Engineer: The target is a DUF1318 domain-containing protein from Gammaproteobacteria.

Target sequence: MKASKLLVTFTALSMAFSAWALSLDSAKNQGLVGETASGYLAAVSSNAQVQALIDDVNAKRKAKYQQLAKKNGISLSQVEALAGKKAIEKTAKGHYVKVNGSWVKK

Starting minibinder: SLSSKEAVRILEALLKEIIRIIREAKKAGLSMKELKAIEKELEKIVREAEETVRQSDTPESRRLLNEVRKNYVAFYFEYFD

Predicted complex (target, then binder):
Amino acid sequence: MKASKLLVTFTALSMAFSAWALSLDSAKNQGLVGETASGYLAAVSSNAQVQALIDDVNAKRKAKYQQLAKKNGISLSQVEALAGKKAIEKTAKGHYVKVNGSWVKK
Amino acid sequence: SLSSKEAVRILEALLKEIIRIIREAKKAGLSMKELKAIEKELEKIVREAEETVRQSDTPESRRLLNEVRKNYVAFYFEYFD
């Protein structure tokens, strides 16, 4: 009986940890986030977990775009536009891209 | 002491060359080793464009240099991100 209570508690904790770990691939597969022409992710369907993922990925992308702009002697906005064009081109079938203000599934 | 017209012709040729190399790379399905060799070739084109602008620094030569640089960065996002 004590072992079954421990197993139930462990299972619930494992499920709770799984609920906190939203990956970019999982978010794209579920249609929760998509690529935009700006070079940054946006929410297709938002909640706190989705927004936290977006904020983290976009902060890392911005830092990289700033470094590339400096290294290559072009503006940050030019790097962002190039990255966005490439991200939309490379978006897999079944994933979302934002076109003219609307979400479109590739 | 390069004339502005000569500099523009050189920069337009370099821009056409970087675009052509990138287009052929997309068709070829290259290995990472081959892509790194192409990246070095593209860096050389960027350096040649930079030197051309240093010899004839005008709004048009700067605009063409910016286009060459943008093509290099686009290639980077395609293959090296």
């Amino acid at each position: 009986m004590k072992a079954s209570k421990l197993l139930v508690t462990f299972t619930a904790l494992s499920m709770a940890f799984s609920a906190w770990a939203l990956s970019l691939d999982s978010a794209k597969n579920q249609g929760l986030v998509g690529e935009t022409a700006s070079g940054y992710l946006a929410a297709v369907s938002s909640n706190a977990q989705v927004q936290a993922l977006i904020d983290d990925v976009n902060a890392k992308r911005k830092a990289k775009y700033q470094q590339l702009a400096k290294k290559n002697g072009i503006s940050l906005s030019q790097v962002e536009a190039l990255a966005g064009k490439k991200a939309i081109e490379k978006t897999a079938k079944g994933h979302y891209v934002k076109v003219n203000g609307s979400w479109v599934k590739k | 002491s390069l004339s502005s017209k000569e500099a523009v012709r050189i920069l337009e040729a370099l821009l056409k060359e970087i675009i052509r190399i990138i287009r052929e790379a997309k068709k070829a399905g290259l290995s990472m080793k081959e892509l790194k060799a192409i990246e070095k070739e593209l860096e050389k084109i960027v350096r040649e464009a930079e030197e051309t602008v240093r010899q004839s620094d005008t709004p048009e030569s700067r605009r063409l240099l910016n286009e060459v640089r943008k093509n290099y960065v686009a290639f980077y996002f395609e293959y090296f991100d």

Analyst: Every structure and outcome here comes from computational prediction, not measurement.

Engineer: The first candidate is V73→I + D81→E. Binder V73 rests against target N72, I74 and L82, and binder D81 forms a salt bridge with target K64. Is that a gain or a loss for binding?

Analyst: A large predicted loss. E81 keeps the salt bridge, but I73 loses target I74, and binder N66 loses its hydrogen bond to target Q78. The extra bulk may unsettle the helix, though either change could be responsible.

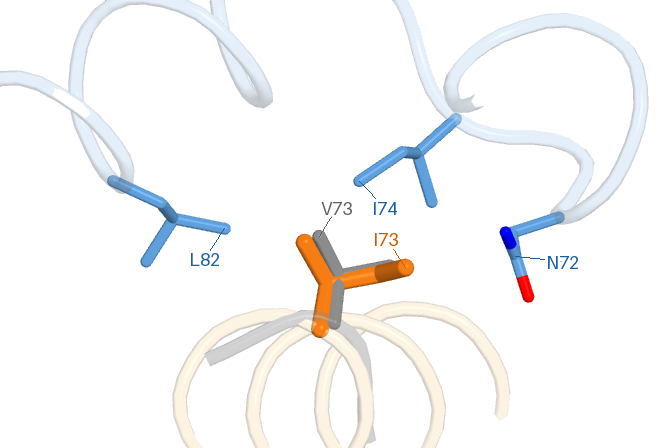
V73→I beside target N72, I74 and L82, with the old side chain gray, the new one orange and target residues blue. These views use one predicted model apiece and draw its polar contacts as dashes; a bond that most other predictions lack is treated as absent in the text.

Engineer: Take Y72→W + V73→Y + F77→M + E78→P. Besides V73's contacts, binder Y72 touches target N72, F77 spans target Y65, L68, V79, L82, A83 and K86, and E78 pairs with target K86. Does this retain, exceed or fall short of the parent sequence's binding?

Analyst: It is predicted to fall far short, with no reliable placement on the target. Proline may disrupt the binder's third helix, which carries the interface, and tyrosine may crowd position 73.

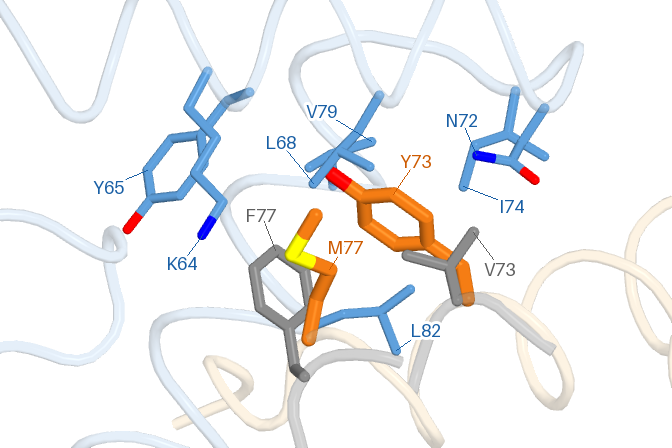
F77→M and V73→Y overlaid on the parent pose, near target Y65, L68, N72 and L82.

Engineer: Any binding penalty from L30→P + E78→Q? Binder L30 is in a loop without lasting target contact. E78 bridges to target K86 but also sits near target E89.

Analyst: None; the model gives a bonus, and this becomes the parent sequence. Binder Q78 hydrogen-bonds to target K86, while P30 stays clear of the interface. A neutral amide plausibly keeps the lysine engaged without repelling E89, although the proline could also contribute.

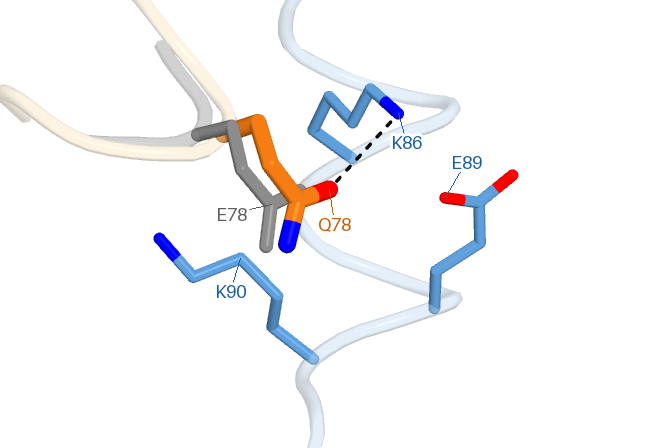
E78→Q with target K86, E89 and K90.

Engineer: Is R69→K favourable? Binder R69 hydrogen-bonds to the backbone of target N72 and G73 and lies against G73 and I74.

Analyst: Unfavourable for predicted binding. K69 keeps the bond to target N72 and the contact with I74 but loses G73, and binder D81 loses its salt bridge. Arginine's broader head can reach several backbone oxygens, which may matter here.

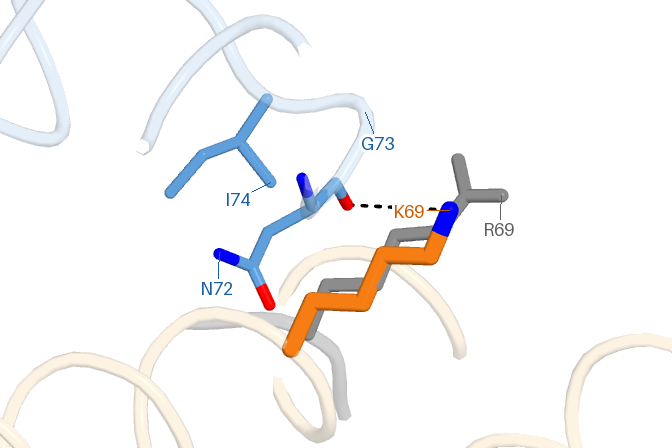
R69→K beside target N72, G73 and I74.

Engineer: Next is Y72→F + D81→V, where binder Y72 touches target N72 and D81 pairs with target K64. True or false: it binds less tightly than the parent sequence.

Analyst: False; computed binding is roughly equal, so the parent sequence stays. F72 still touches target N72, and V81 makes a backbone hydrogen bond to target K90. The hydroxyl and the salt bridge both look dispensable, unless their effects cancel.

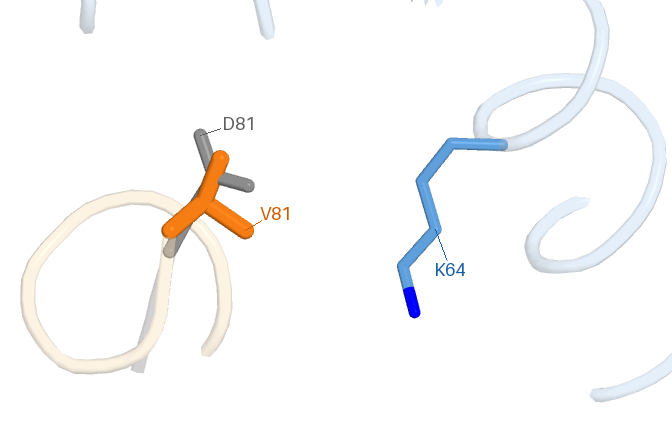
D81→V next to target K64.

Engineer: Say we make R69→I + F77→W + Q78→Y + D81→Y. The old residues hold, respectively, the target's G73 loop, its hydrophobic patch around L82, its K86 and its K64. Gain, loss or no real change?

Analyst: A large modelled loss, with no dependable pose. Three large rings close together may be too much for this surface, and isoleucine cannot make arginine's side-chain hydrogen bonds.

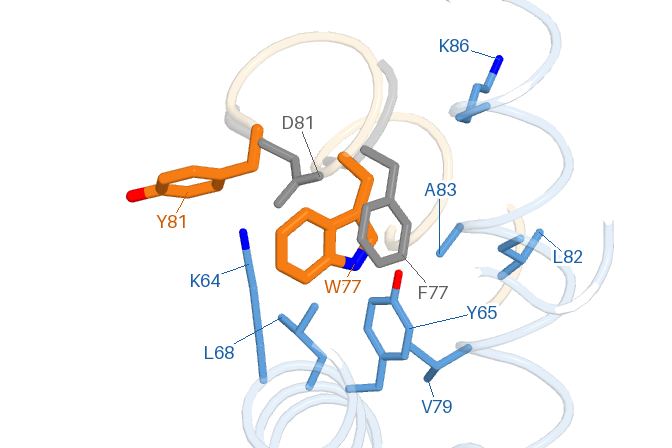
F77→W and D81→Y overlaid on the parent pose, near target K64, Y65, L68, L82 and K86.

Engineer: How about R23→E + R69→K + Y76→L + D81→V? Binder R23 has no stable target contact, R69 holds the target's G73 loop, Y76 leans on target L68, and D81 pairs with target K64. Gain or loss?

Analyst: A predicted gain, and all four carry forward. K69 lies against target N72 and I74, L76 and V81 only graze the target, and E23 stays away. The contacts don't explain the improvement. R69→K was unfavourable alone, so the other changes either outweigh it or alter its effect.

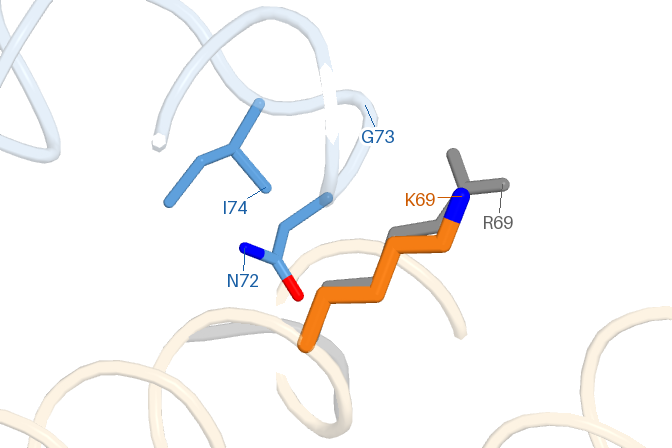
R69→K with target N72, G73 and I74.

Engineer: Consider K26→Y + A74→L + L76→G + F77→T. Binder K26 sits near the like-charged target K86, A74 brushes target L82 and K86, L76 brushes target L68, and F77 covers the hydrophobic patch. Is binding retained, exceeded or reduced?

Analyst: Reduced, in the prediction. L74 settles against target L82 and K86, but T77 keeps only Y65 and A83. The binder shifts, gaining salt bridges to target K64 and K71 while V73 leaves target L82. A small polar residue at 77 and a helix-weakening glycine probably cost more than those bridges repay.

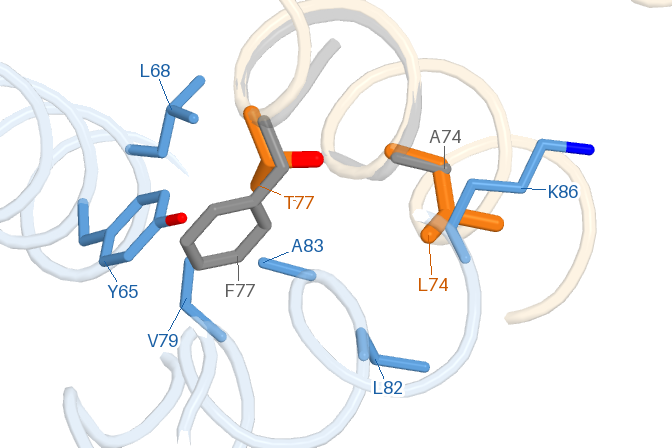
F77→T and A74→L, with the old binder overlaid on the new pose, near target Y65, L68, L82, A83 and K86.

Engineer: Is there a penalty for F77→L alone? The binder's ring touches target Y65, L68, V79, L82, A83 and K86, and its backbone hydrogen-bonds to target K90.

Analyst: None; predicted binding improves, making this the parent sequence. L77 touches just target L68, L82 and A83. Leucine may fit among those aliphatic side chains more comfortably than a rigid ring does, so wider contact need not mean a better fit.

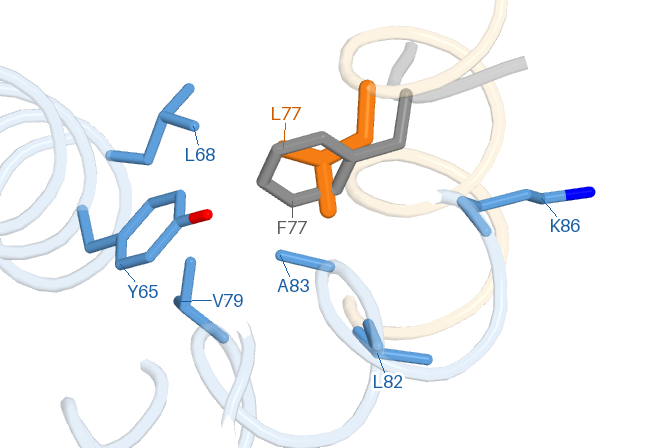
F77→L among target Y65, L68, V79, L82, A83 and K86.

Engineer: Binder N66 hydrogen-bonds to target Q78. Is N66→S a favourable change?

Analyst: No, the prediction is unfavourable. S66 hardly reaches target Q78, and the bond disappears. Serine is polar too, but apparently too short to bridge the gap.

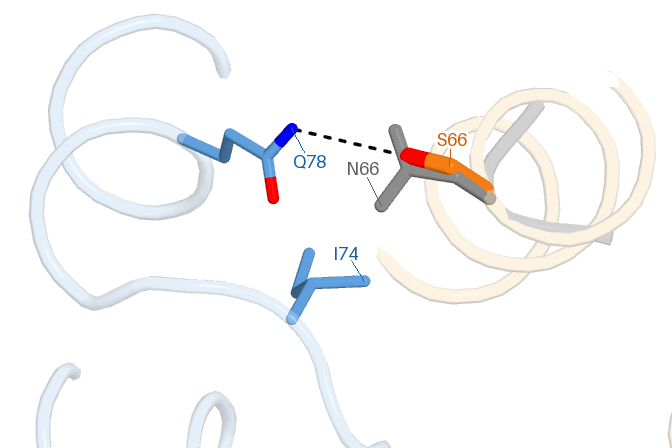
N66→S near target I74 and Q78.

Engineer: Binder L77 sits against target L68, L82 and A83. True or false: L77→K binds less tightly than the parent sequence.

Analyst: True, it is predicted to bind far less tightly, and no trustworthy pose emerges. Burying a charge in a hydrophobic patch is costly, and nearby target K86 may add repulsion.

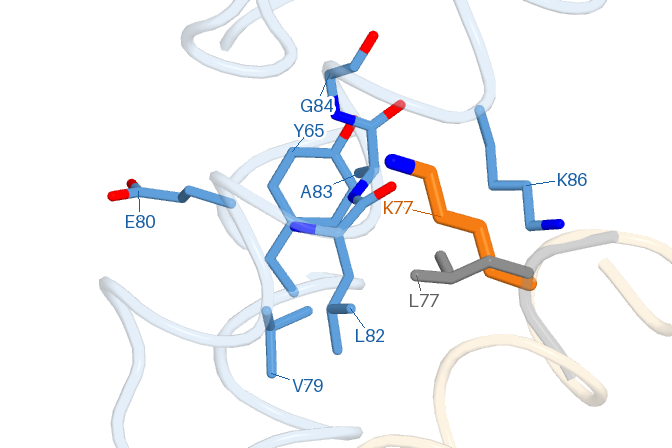
L77→K overlaid on the parent pose, near target Y65, V79, L82, A83 and K86.

Engineer: Suppose we make K26→R, where the binder's lysine lies close to target K86. Gain, loss or no real change?

Analyst: No real change in computed binding, so K26 stays. R26 makes no lasting target contact, and binder V81 loses touch with target K64. The swap preserves the charge at what seems a peripheral position.

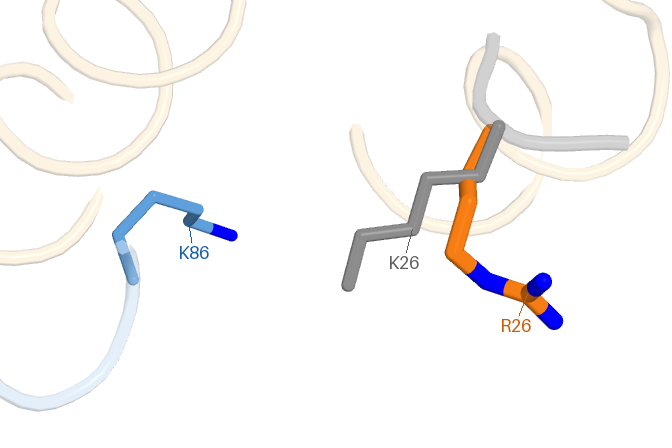
K26→R with target K86.

Engineer: Now K69→E + L77→F. Binder K69 lies along target N72 and I74, and L77 meets target L68, L82 and A83. Which way does binding go?

Analyst: Sharply down, according to the model. F77 regains its broad contacts, and E69 touches target N72, G73 and I74. Phenylalanine has already fared worse than leucine, and glutamate may deepen the loss by bringing negative charge near the loop's backbone oxygens.

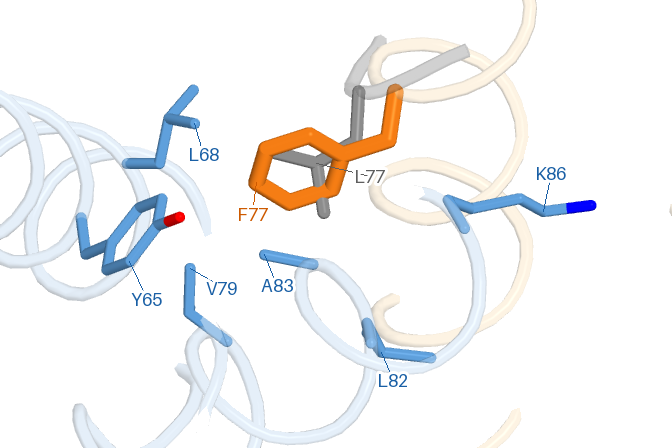
L77→F with target Y65, L68, V79, L82, A83 and K86.

Engineer: Does Y72→F + V73→P + L77→M + V81→A match, exceed or fall short of the parent sequence? Binder Y72 touches target N72, V73 touches target N72, I74, V79 and L82, L77 occupies the hydrophobic patch, and V81 meets target K64.

Analyst: Its predicted binding falls far short, and its placement is uncertain. Proline is the likeliest cause, since it removes a backbone hydrogen bond within the binding helix, but the four changes aren't separated.

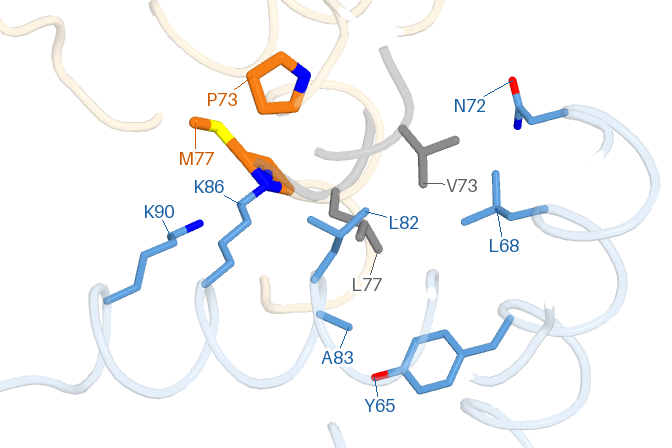
L77→M and V73→P near target Y65, L68, N72, L82 and A83.

Engineer: Any penalty from N66→F + V73→I + L76→A + L77→V? Binder N66 bonds to target Q78, L76 grazes target L68 and N72, and V73 and L77 flank target L82.

Analyst: Yes, a large predicted penalty. The binder moves, and F66 touches target Q78 without bonding to it. I73 keeps only target V79 and L82, and V77 only A83. New polar links to target K71 apparently cannot make up for the thinner central packing.

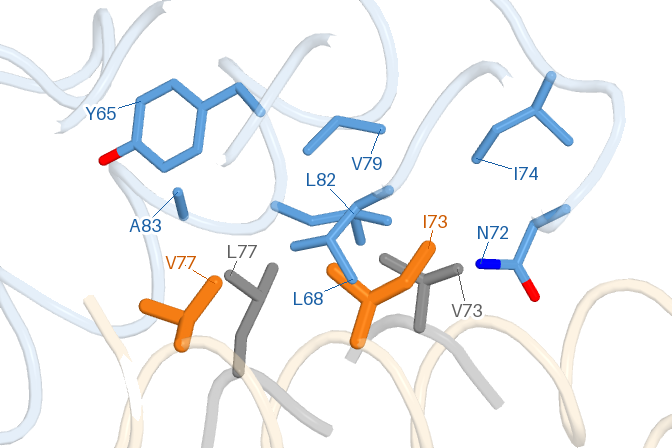
L77→V and V73→I near target L68, N72, I74, V79, L82 and A83.

Engineer: Is V73→I favourable by itself? The binder's valine nestles among target N72, I74, V79 and L82.

Analyst: No, it is computed to be unfavourable. I73 touches the same residues, but binder K70, L77 and V81 lose target Q78, L68 and K64, respectively. One extra carbon seems to lever the helix away from its other contacts.

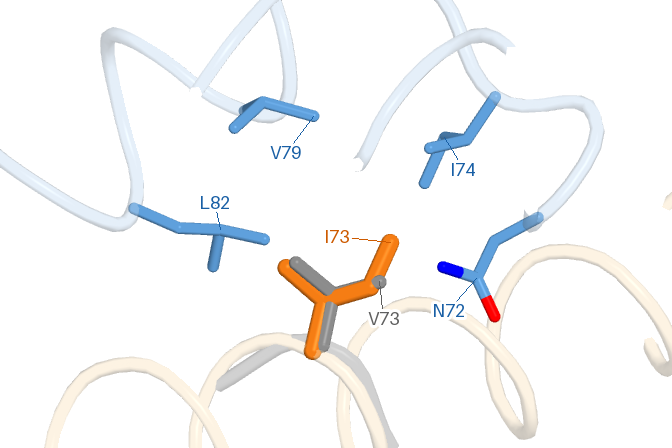
V73→I among target N72, I74, V79 and L82.

Engineer: True or false: L77→M, replacing the binder's leucine against target L68, L82 and A83, weakens binding.

Analyst: True, as modelled. M77 keeps target L82 and A83 but trades L68 for V79. Methionine is hydrophobic too, yet its flexible, unbranched chain may fill this space less well.

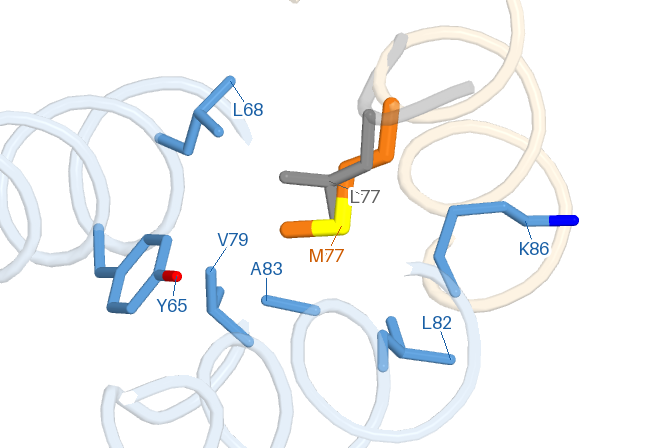
L77→M with target Y65, L68, V79, L82, A83 and K86.

Engineer: Say we introduce N66→M + V81→Y. Binder N66 bonds to target Q78, and V81 rests on target K64. Gain, loss or neither?

Analyst: A predicted loss. M66 lies against target I74, and Y81 reaches target K64 and L68. As with serine at 66, the hydrogen bond is gone, which may explain the loss, though the tyrosine's share is unknown.

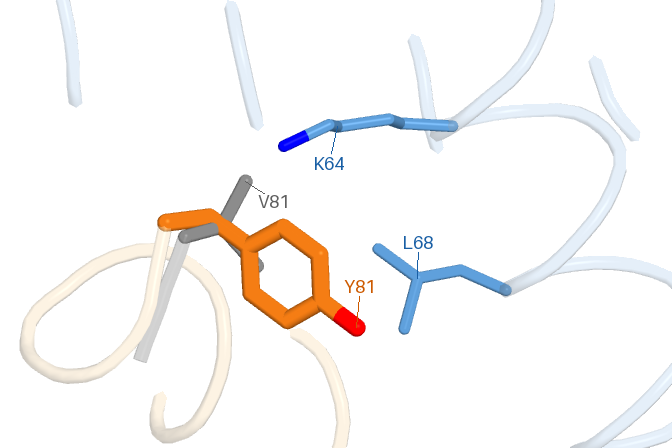
V81→Y beside target K64 and L68.

Engineer: Is K69→H a gain or a loss? The binder's lysine runs along target N72 and I74.

Analyst: A loss, by the prediction. H69 keeps both contacts and hydrogen-bonds to the backbone of target N72, while binder K70 moves from target Q78 to I74. The added bond evidently isn't enough, and lysine's length or positive charge may matter more.

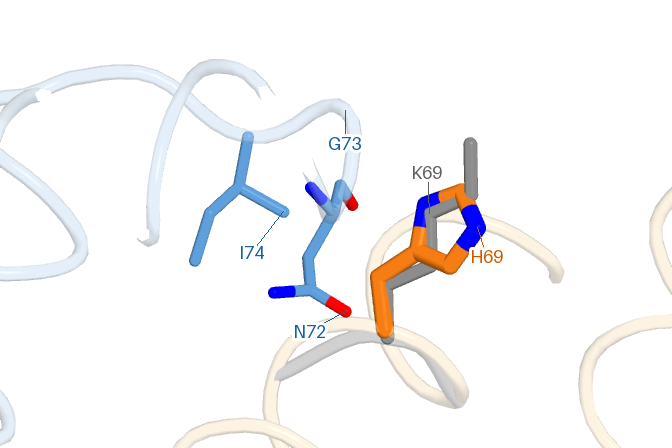
K69→H beside target N72, G73 and I74.

Engineer: Which design comes out best overall, and what does this target want from a binder?

Analyst: The best carries R23→E + L30→P + R69→K + Y76→L + F77→L + E78→Q + D81→V. It has a confidently modelled interface and far better predicted binding than the start.

Final sequence: SLSSKEAVRILEALLKEIIRIIEEAKKAGPSMKELKAIEKELEKIVREAEETVRQSDTPESRRLLNEVKKNYVAFLLQYFV

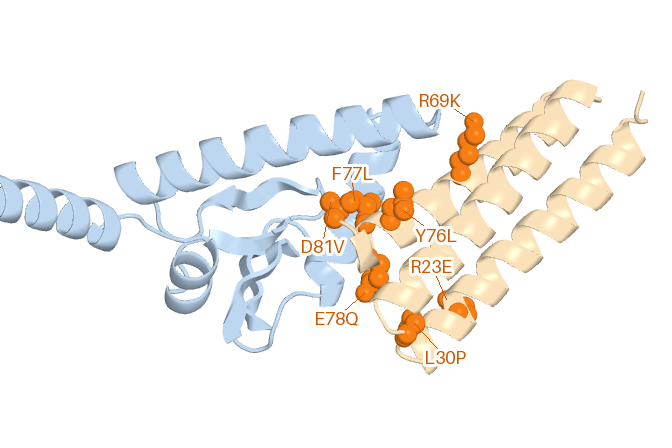
The whole final complex, with the target pale blue, the binder pale orange and side chains that differ from the start shown as orange spheres.

Analyst: The predictions favour an intact third helix with two closely fitted aliphatic residues at its centre. Binder position 73 does best with valine, among target N72, I74, V79 and L82, where even isoleucine is a setback. Position 77 prefers leucine, against target L68, L82 and A83, over phenylalanine or methionine.

Around that centre, they favour asparagine at binder 66 to hydrogen-bond with target Q78, and a long, positive side chain at 69 along the target's N72 to I74 loop. Binder K70 supports the interface at target Q78 and L82, as does an aromatic ring at 72 against target N72. Glutamine at binder 78 suits target K86, though that change is never seen alone. Positions 76 and 81 look more forgiving, and the salt bridge to target K64 seems optional.

The predictions argue against lysine at binder 77, extra bulk at 73 and losing the hydrogen bond at 66. From combined changes only, they also warn against glutamate at 69, proline within the binding helix and several large rings crowded together.